# Stepwise mutation of a nanobody against a DUF1064 domain-containing protein

Target, a DUF1064 domain-containing protein from Alphaproteobacteria: MAGDKRRVRGTKKTAVGGITFDSKREAERWGQLKFLEQGGEIRNLQRQVPVGLVGWGGPILTPTGRPMKAVIDFVYEDKRLNWATVYEDAKGHETDVSKMKRAILSAQGIEVVLS

Starting nanobody, numbered sequentially along the chain: EVQLQASGGGLVQAGGSLRLSCAASGRTDSVVIMAWFRQAPGKEREFVTAINLGGNVLSYTDSVKGRFTISRDNAKNTVYLEMNSLKPEDTAVYYCATAPKVPIRLLVKPEAYNYWGQGTQVTVSS

Predicted structure:
Amino acid sequence: MAGDKRRVRGTKKTAVGGITFDSKREAERWGQLKFLEQGGEIRNLQRQVPVGLVGWGGPILTPTGRPMKAVIDFVYEDKRLNWATVYEDAKGHETDVSKMKRAILSAQGIEVVLS
Amino acid sequence: EVQLQASGGGLVQAGGSLRLSCAASGRTDSVVIMAWFRQAPGKEREFVTAINLGGNVLSYTDSVKGRFTISRDNAKNTVYLEMNSLKPEDTAVYYCATAPKVPIRLLVKPEAYNYWGQGTQVTVSS
């Protein structure tokens, strides 16, 4: 991760356990979450989960009519939150696009945790 | 300023199915989180499930997971609860509720929800 000003600028892909990650931080967090899953503290752990962006008029679409999405680093159910679904991105540099997508997600009822 | 109307309840035999609806009207731009709660006689109101504006399910209480499915149709401002494999312990008045924002730690708390429907009775006979 070179300076962490933009994800694409300094992001180095990292391979751990046969999975290629977009950054070292993402790989480290995956390991932590896998440990929690093995211990029964979270369940249904997923990575790189596409989430559709929506407004009051329905799905937000590209000019060609394709759904716009945000890809969330980790999604899992958390025992301490009554198994509610947590959407989590590994801490990193936020671009203007990433901030806009997170704001849309917040407006549709998803508060993405930054770790 | 948001009105919620729950419907679709009734009497059904164990193992049966019902589909509940909750239609929102008024200031529907405030209807972001939709949840179902239920209250059995002599018990406190308990969380069943919730869904956000994007159609993402936020949680199912464990006793209904795999049997109940929440969905929403934003064009109709309506949320649905499809209830399959019903058991006598599912007997309750089912309430829908909504809020524009619910912190995840408060998702299961009735106090986190701003608007409530009148409820619809579900009775499951053995």

All structures here are predictions, and every binding outcome was computed from them rather than measured.

## Step 1: I104D and L107M

The CDR3 mutations I104D and L107M were predicted to diminish binding sharply, and the starting design remained the reference. Ile104 had rested against target Leu81, Ala84 and Val86, whereas Asp104 made no stable contact. Met107 packed against target Ala84, which leucine had only grazed. Placing a carboxylate on a hydrophobic patch was the likelier cost, although neither mutation was tested alone.

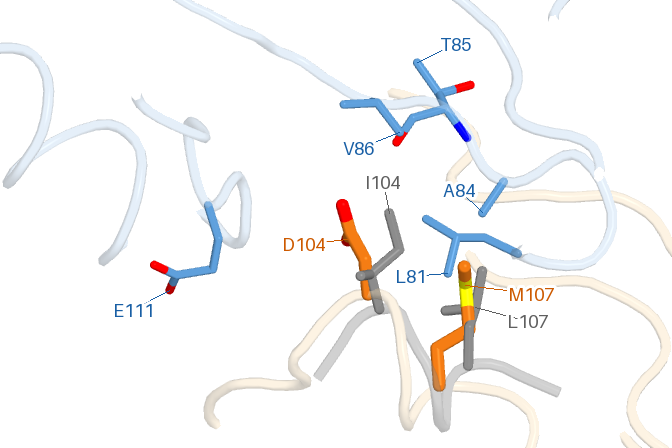
I104D and L107M near target Leu81, Ala84 and Val86, with old side chains gray, new ones orange and target residues blue. Each close-up shows one of several predicted models, with close polar atoms joined by dashes; a bond that most other predictions lack is treated as absent in the text.

## Step 2: L107Y

With L107Y alone, the modelled interface improved, and this variant became the reference. Tyr107 packed against target Ala84 and hydrogen-bonded to the backbone of target Leu81, Asn82 and Ala84. A longer, hydroxyl-bearing side chain apparently reached polar groups that leucine could not use, outweighing the loss of binder Ser59's packing on Ala84.

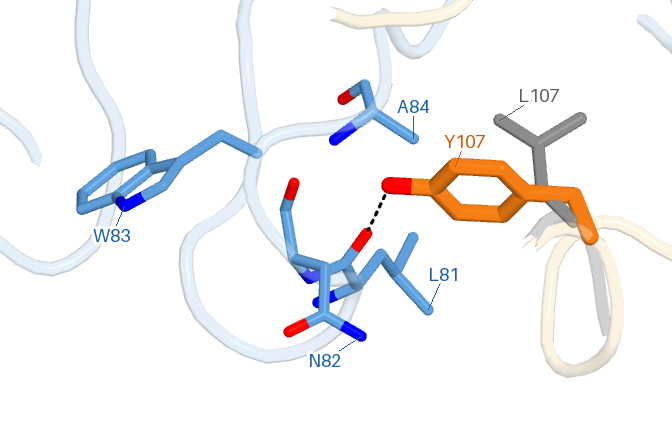
L107Y beside target Leu81, Asn82, Trp83 and Ala84.

## Step 3: D29L and I33H

Predicted binding was essentially unchanged by D29L and I33H in CDR1, and neither was retained. Leu29 lay against target Trp56 and His33 against target Gly109, as their predecessors had. Binder Leu58 and Tyr107 gained packing on target Ala84 and Asn82, respectively, without evident benefit.

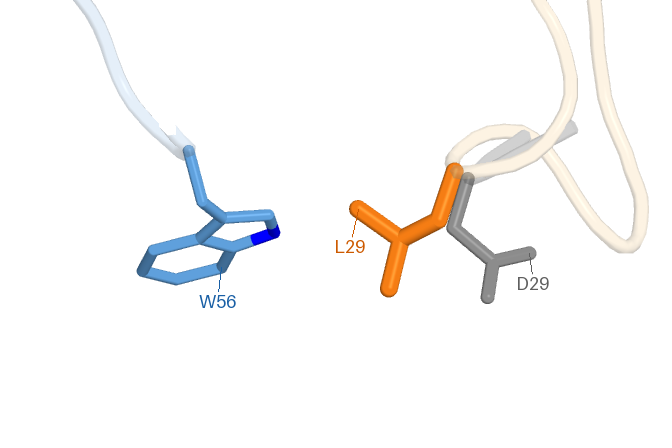
D29L beside target Trp56.

## Step 4: V31G and S59L

Combining V31G in CDR1 with S59L in CDR2 outperformed the reference in silico, and both were carried forward. Position 31 only brushed target Trp56 before and after. Leu59 packed against target Asn82 and Ala84, which serine had scarcely reached, while binder Tyr107 lost its hydrogen bonds to target Leu81 and Asn82. The added nonpolar contact may have compensated, but the mutations were not separated.

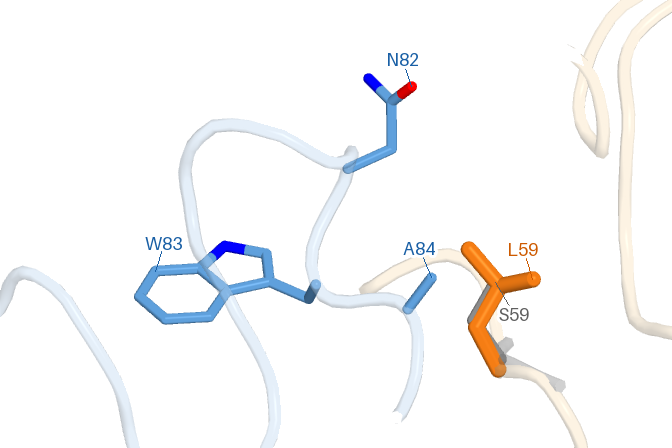
S59L beside target Asn82, Trp83 and Ala84.

## Step 5: N56I and L59S

The modelled interface deteriorated greatly with N56I and L59S in CDR2, so both were discarded. Ile56 stayed marginally in contact with target Val51, Tyr87 and Ile110 but lost asparagine's faint contact with Gln108. Ser59 hydrogen-bonded to the target Asn82 backbone and packed on Ala84. Binder Leu58 lost its main-chain hydrogen bond to target Thr85, suggesting that CDR2 sat less well along that strand.

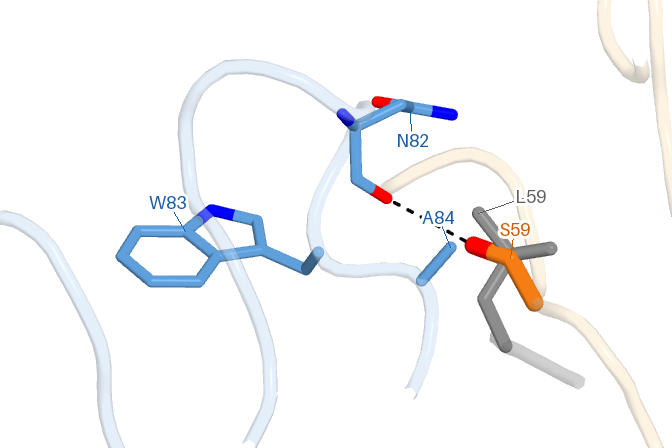
L59S next to target Asn82, Trp83 and Ala84.

## Step 6: V57L

V57L in CDR2 was expected to give a much weaker binder and was not kept. Val57 had only skimmed target Thr85, and the variant could not be placed reliably. Valine's compact, β-branched shape may suit the extended backbone here better than leucine does.

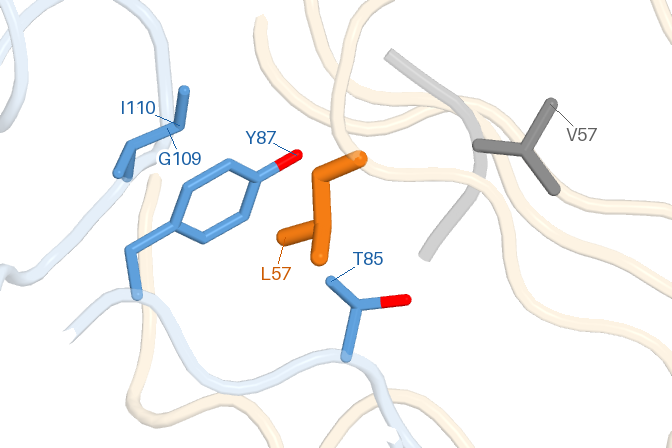
V57L, superimposed on the reference pose, near target Thr85, Tyr87, Gly109 and Ile110.

## Step 7: N56I, L59S and Y107L

Together, N56I, L59S and Y107L reduced predicted binding, and the reference stood. Ile56 and Ser59 behaved as in step 5, while Leu107 gave up tyrosine's packing on target Ala84. Binder Asn52 gained a hydrogen bond to the target Gln108 backbone, and binder Leu53 gained packing on target Gly55. The decline was smaller than in step 5, so tyrosine's advantage seemed to depend on the surrounding sequence.

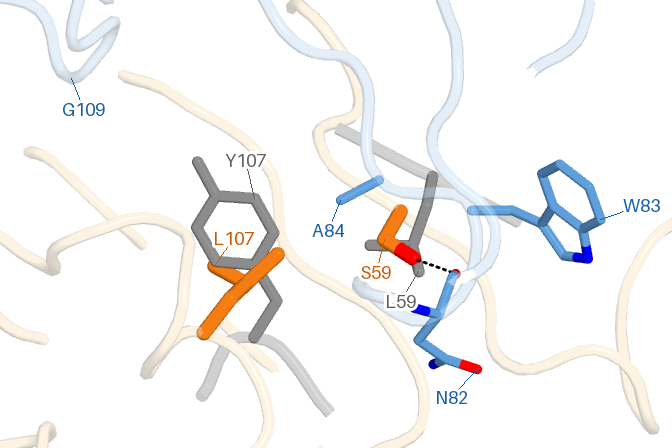
L59S and Y107L with target Asn82, Trp83, Ala84 and Gly109.

## Step 8: D29S

D29S performed about as well as the reference in silico and was not adopted. Ser29 settled against target Trp56, which aspartate had touched only lightly in this background. Neither this contact nor the acidic charge appeared to matter much.

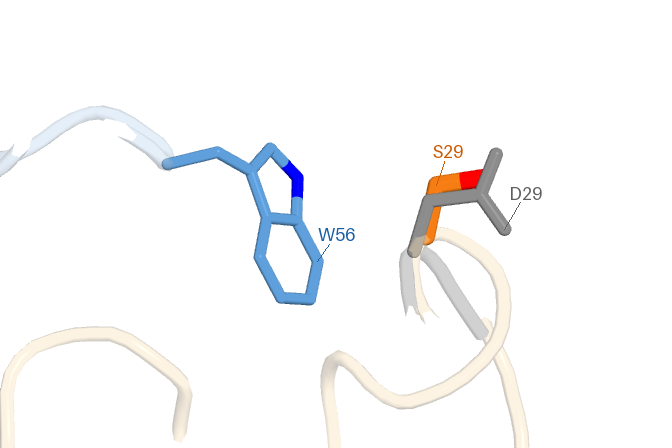
D29S beside target Trp56.

## Step 9: D29S and L58M

Pairing D29S with L58M in CDR2 greatly reduced predicted binding, and the pair was dropped. Leu58 had formed a main-chain hydrogen bond with target Thr85, but the variant had no dependable pose. Because D29S alone had been neutral, the result implicated methionine in this background, with Leu59 as its neighbor.

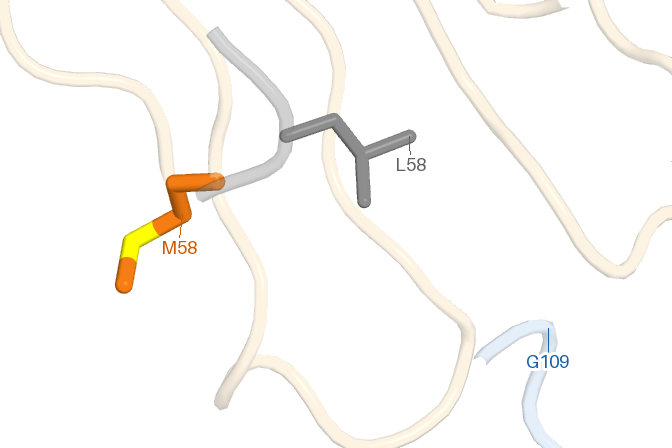
L58M near target Gly109.

## Step 10: N52T and G54H

A variant bearing N52T and G54H in CDR2 underperformed severely in silico and was set aside. Binder Asn52 had packed on target Gly109, and binder Gly54 had lain just within reach of target Val54 and Gln108. No trustworthy pose emerged. Histidine may have crowded a turn suited to glycine, though threonine could also have been responsible.

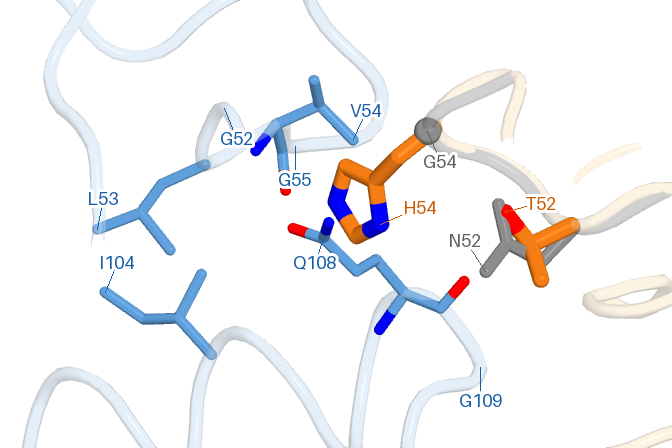
G54H and N52T, overlaid on the reference pose, near target Val54, Gly55, Gln108 and Gly109.

## Step 11: D29F, V57T and L59S

D29F, V57T and L59S were jointly predicted to diminish binding, and none was kept. Phe29 remained peripheral to target Trp56, as did Thr57 to target Thr85. Ser59 again traded leucine's packing on target Asn82 for a hydrogen bond to its backbone. Every return to serine had accompanied a decline, but always alongside other mutations.

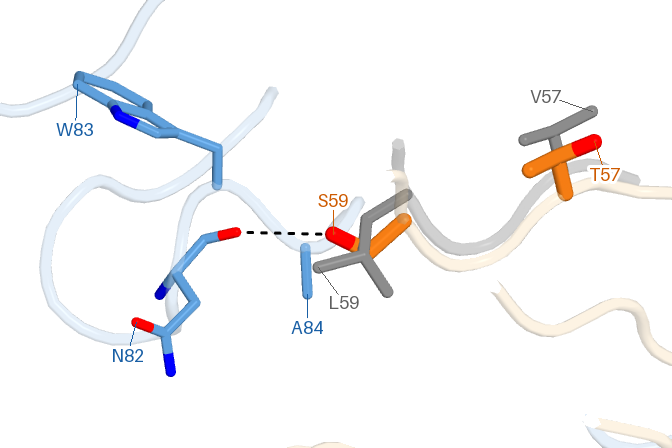
L59S and V57T with target Asn82, Trp83 and Ala84.

## Step 12: D29Q and I33V

The CDR1 variant with D29Q and I33V was expected to be a far weaker binder, leaving the reference in place. Its pose was uncertain. Asp29 and Ile33 had made only glancing contact with target Trp56 and Gly109, respectively, so the contacts did not explain the result.

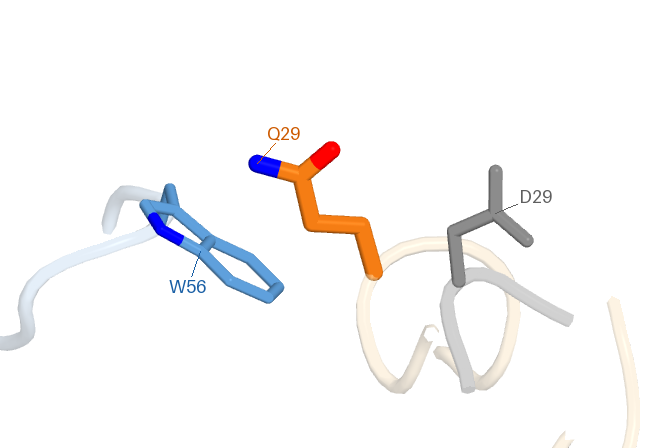
D29Q beside target Trp56.

## Step 13: L53E and I104F

Predicted binding fell steeply with L53E in CDR2 and I104F in CDR3, and both were rejected. Leu53 had packed against target Val54, Trp56 and Gln108, with a main-chain hydrogen bond to Gln108, while Ile104 had covered target Leu81 and Ala84. The variant could not be positioned with confidence. Either a charge at the first site or a bulky ring at the second could have disrupted nonpolar packing.

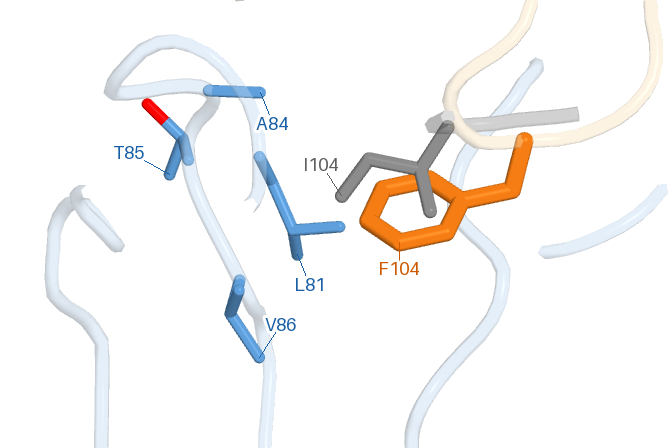
I104F, superimposed on the reference pose, near target Leu81, Ala84, Thr85 and Val86.

## Step 14: D29S, L58M and L59G

The combination of D29S, L58M and L59G was predicted to boost binding and became the reference. Ser29 packed on target Trp56, and Met58 preserved the main-chain hydrogen bond to target Thr85. Gly59 relinquished leucine's packing on target Asn82 and Ala84 and merely grazed Trp83. Binder Tyr107 now packed on Asn82 and hydrogen-bonded to the backbone of Asn82 and Ala84.

This variant differed from that of step 9 only by L59G, so glycine accounted for the reversal between them. Removing the side chain may have freed room for Tyr107 or let CDR2 accommodate Met58.

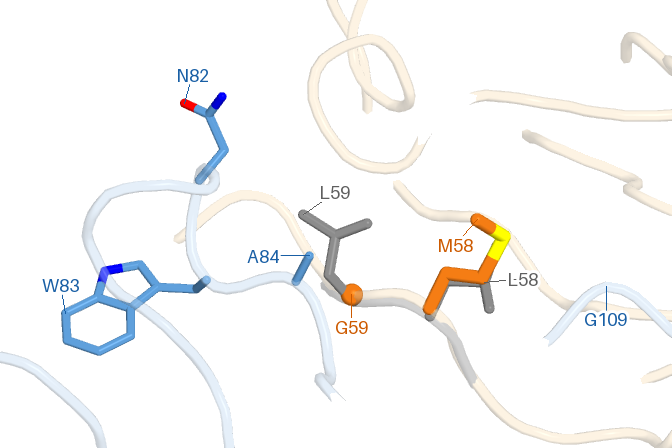
L58M and L59G with target Asn82, Trp83, Ala84 and Gly109.

## Step 15: N52D

N52D in CDR2 caused the modelled interface to deteriorate and was not retained. Asp52 kept asparagine's packing on target Gly109 and added Ile110, but binder Val32 lost its packing on target Trp56. Since the two side chains are similar in shape, the likely cost was a negative charge beside backbone carbonyls and a nonpolar residue.

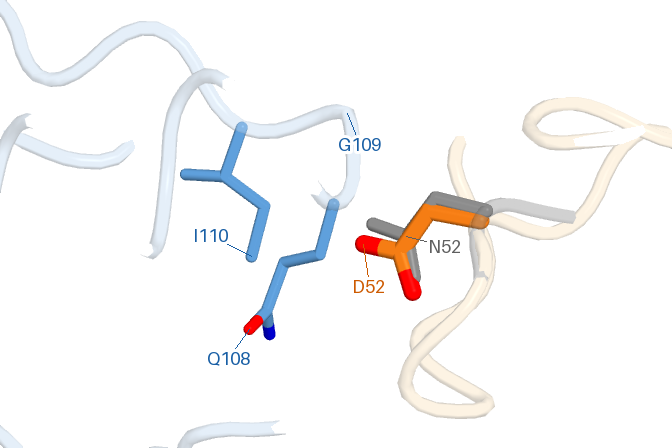
N52D beside target Gln108, Gly109 and Ile110.

## Step 16: G31R, R105L and Y107F

G31R in CDR1, with R105L and Y107F in CDR3, greatly underperformed in silico, and the reference was unchanged. Arg31 stayed marginal to target Trp56, while Leu105 packed on target Leu81, which arginine had only brushed. Phe107 still lay against target Ala84 but, lacking a hydroxyl, lost the hydrogen bonds to Asn82 and Ala84, along with packing on Asn82. The salt bridge from binder Lys101 to target Glu111 also disappeared. These polar losses probably outweighed the new packing, although no mutation was isolated.

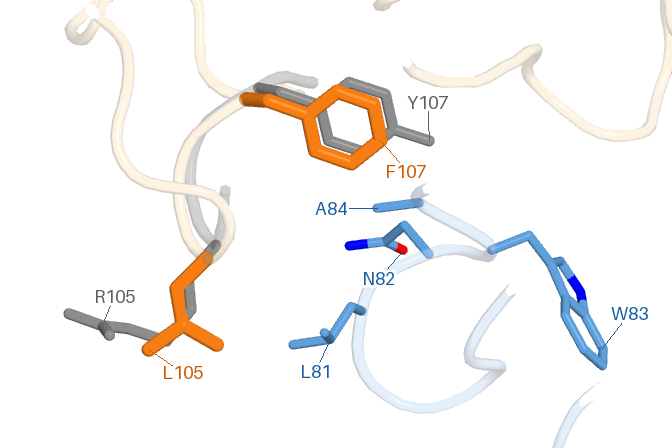
Y107F and R105L with target Leu81, Asn82, Trp83 and Ala84.

## Step 17: L53H

With L53H in CDR2, predicted binding was much reduced, and the mutation was discarded. His53 kept the packing on target Trp56 and Gln108 and the main-chain bond to Gln108, and added a hydrogen bond to the target Gly55 backbone. However, it lost leucine's contact with target Val54, and binder Val32 no longer packed on Trp56. Nonpolar fit seemed to matter more here than an extra hydrogen bond.

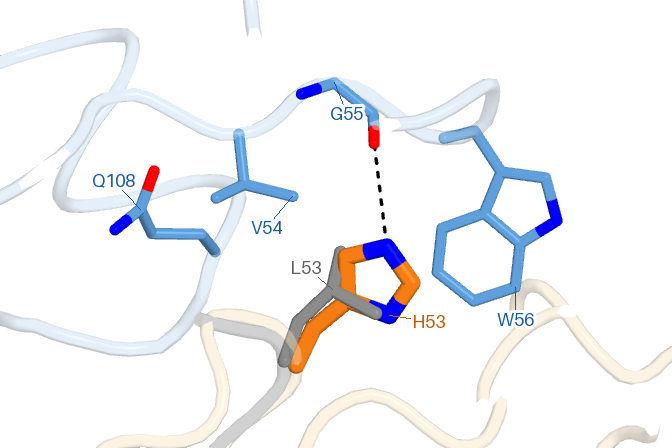
L53H among target Val54, Gly55, Trp56 and Gln108.

## Final design and target preferences

The best design came from step 14 and carried D29S, V31G, L58M, S59G and L107Y relative to the start. It had a confidently modelled interface and was expected to be a much stronger binder than the starting nanobody.

Final sequence: EVQLQASGGGLVQAGGSLRLSCAASGRTSSGVIMAWFRQAPGKEREFVTAINLGGNVMGYTDSVKGRFTISRDNAKNTVYLEMNSLKPEDTAVYYCATAPKVPIRLYVKPEAYNYWGQGTQVTVSS

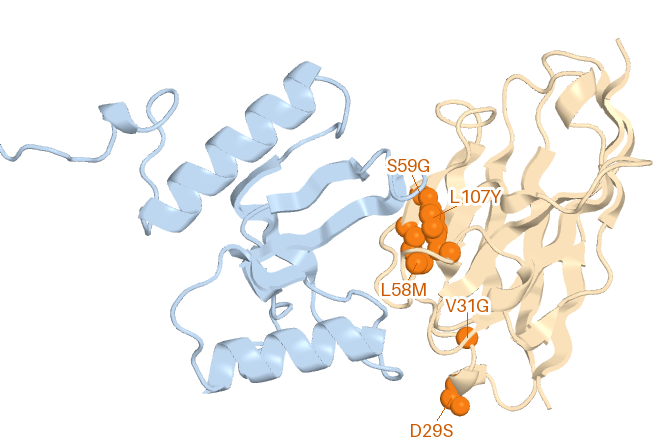
The final complex, with the target pale blue, the binder pale orange and side chains differing from the start as orange spheres.

The predictions favored aliphatic packing at two sites: binder Leu53 and Val32 around target Trp56 and Gln108, and binder Ile104 on target Leu81 and Ala84. Between them, the backbone of binder Val57 and Met58 hydrogen-bonded to target Thr85. At target Asn82 and Ala84, they favored binder Tyr107, which supplied both packing and hydrogen bonds, with glycine at binder position 59 when methionine occupied 58. Salt bridges from binder Asp62 to target Arg43 and from binder Lys101 to target Glu111 completed the interface, while binder position 29 accepted serine without predicted cost.

The models argued against aspartate at binder position 52, histidine at 53, leucine at 57, and Met58 next to Leu59. Less directly, because these came with other mutations, they disfavored charge at 53 or 104, bulk at 54 or 104, isoleucine at 56, and removal of the Tyr107 hydroxyl.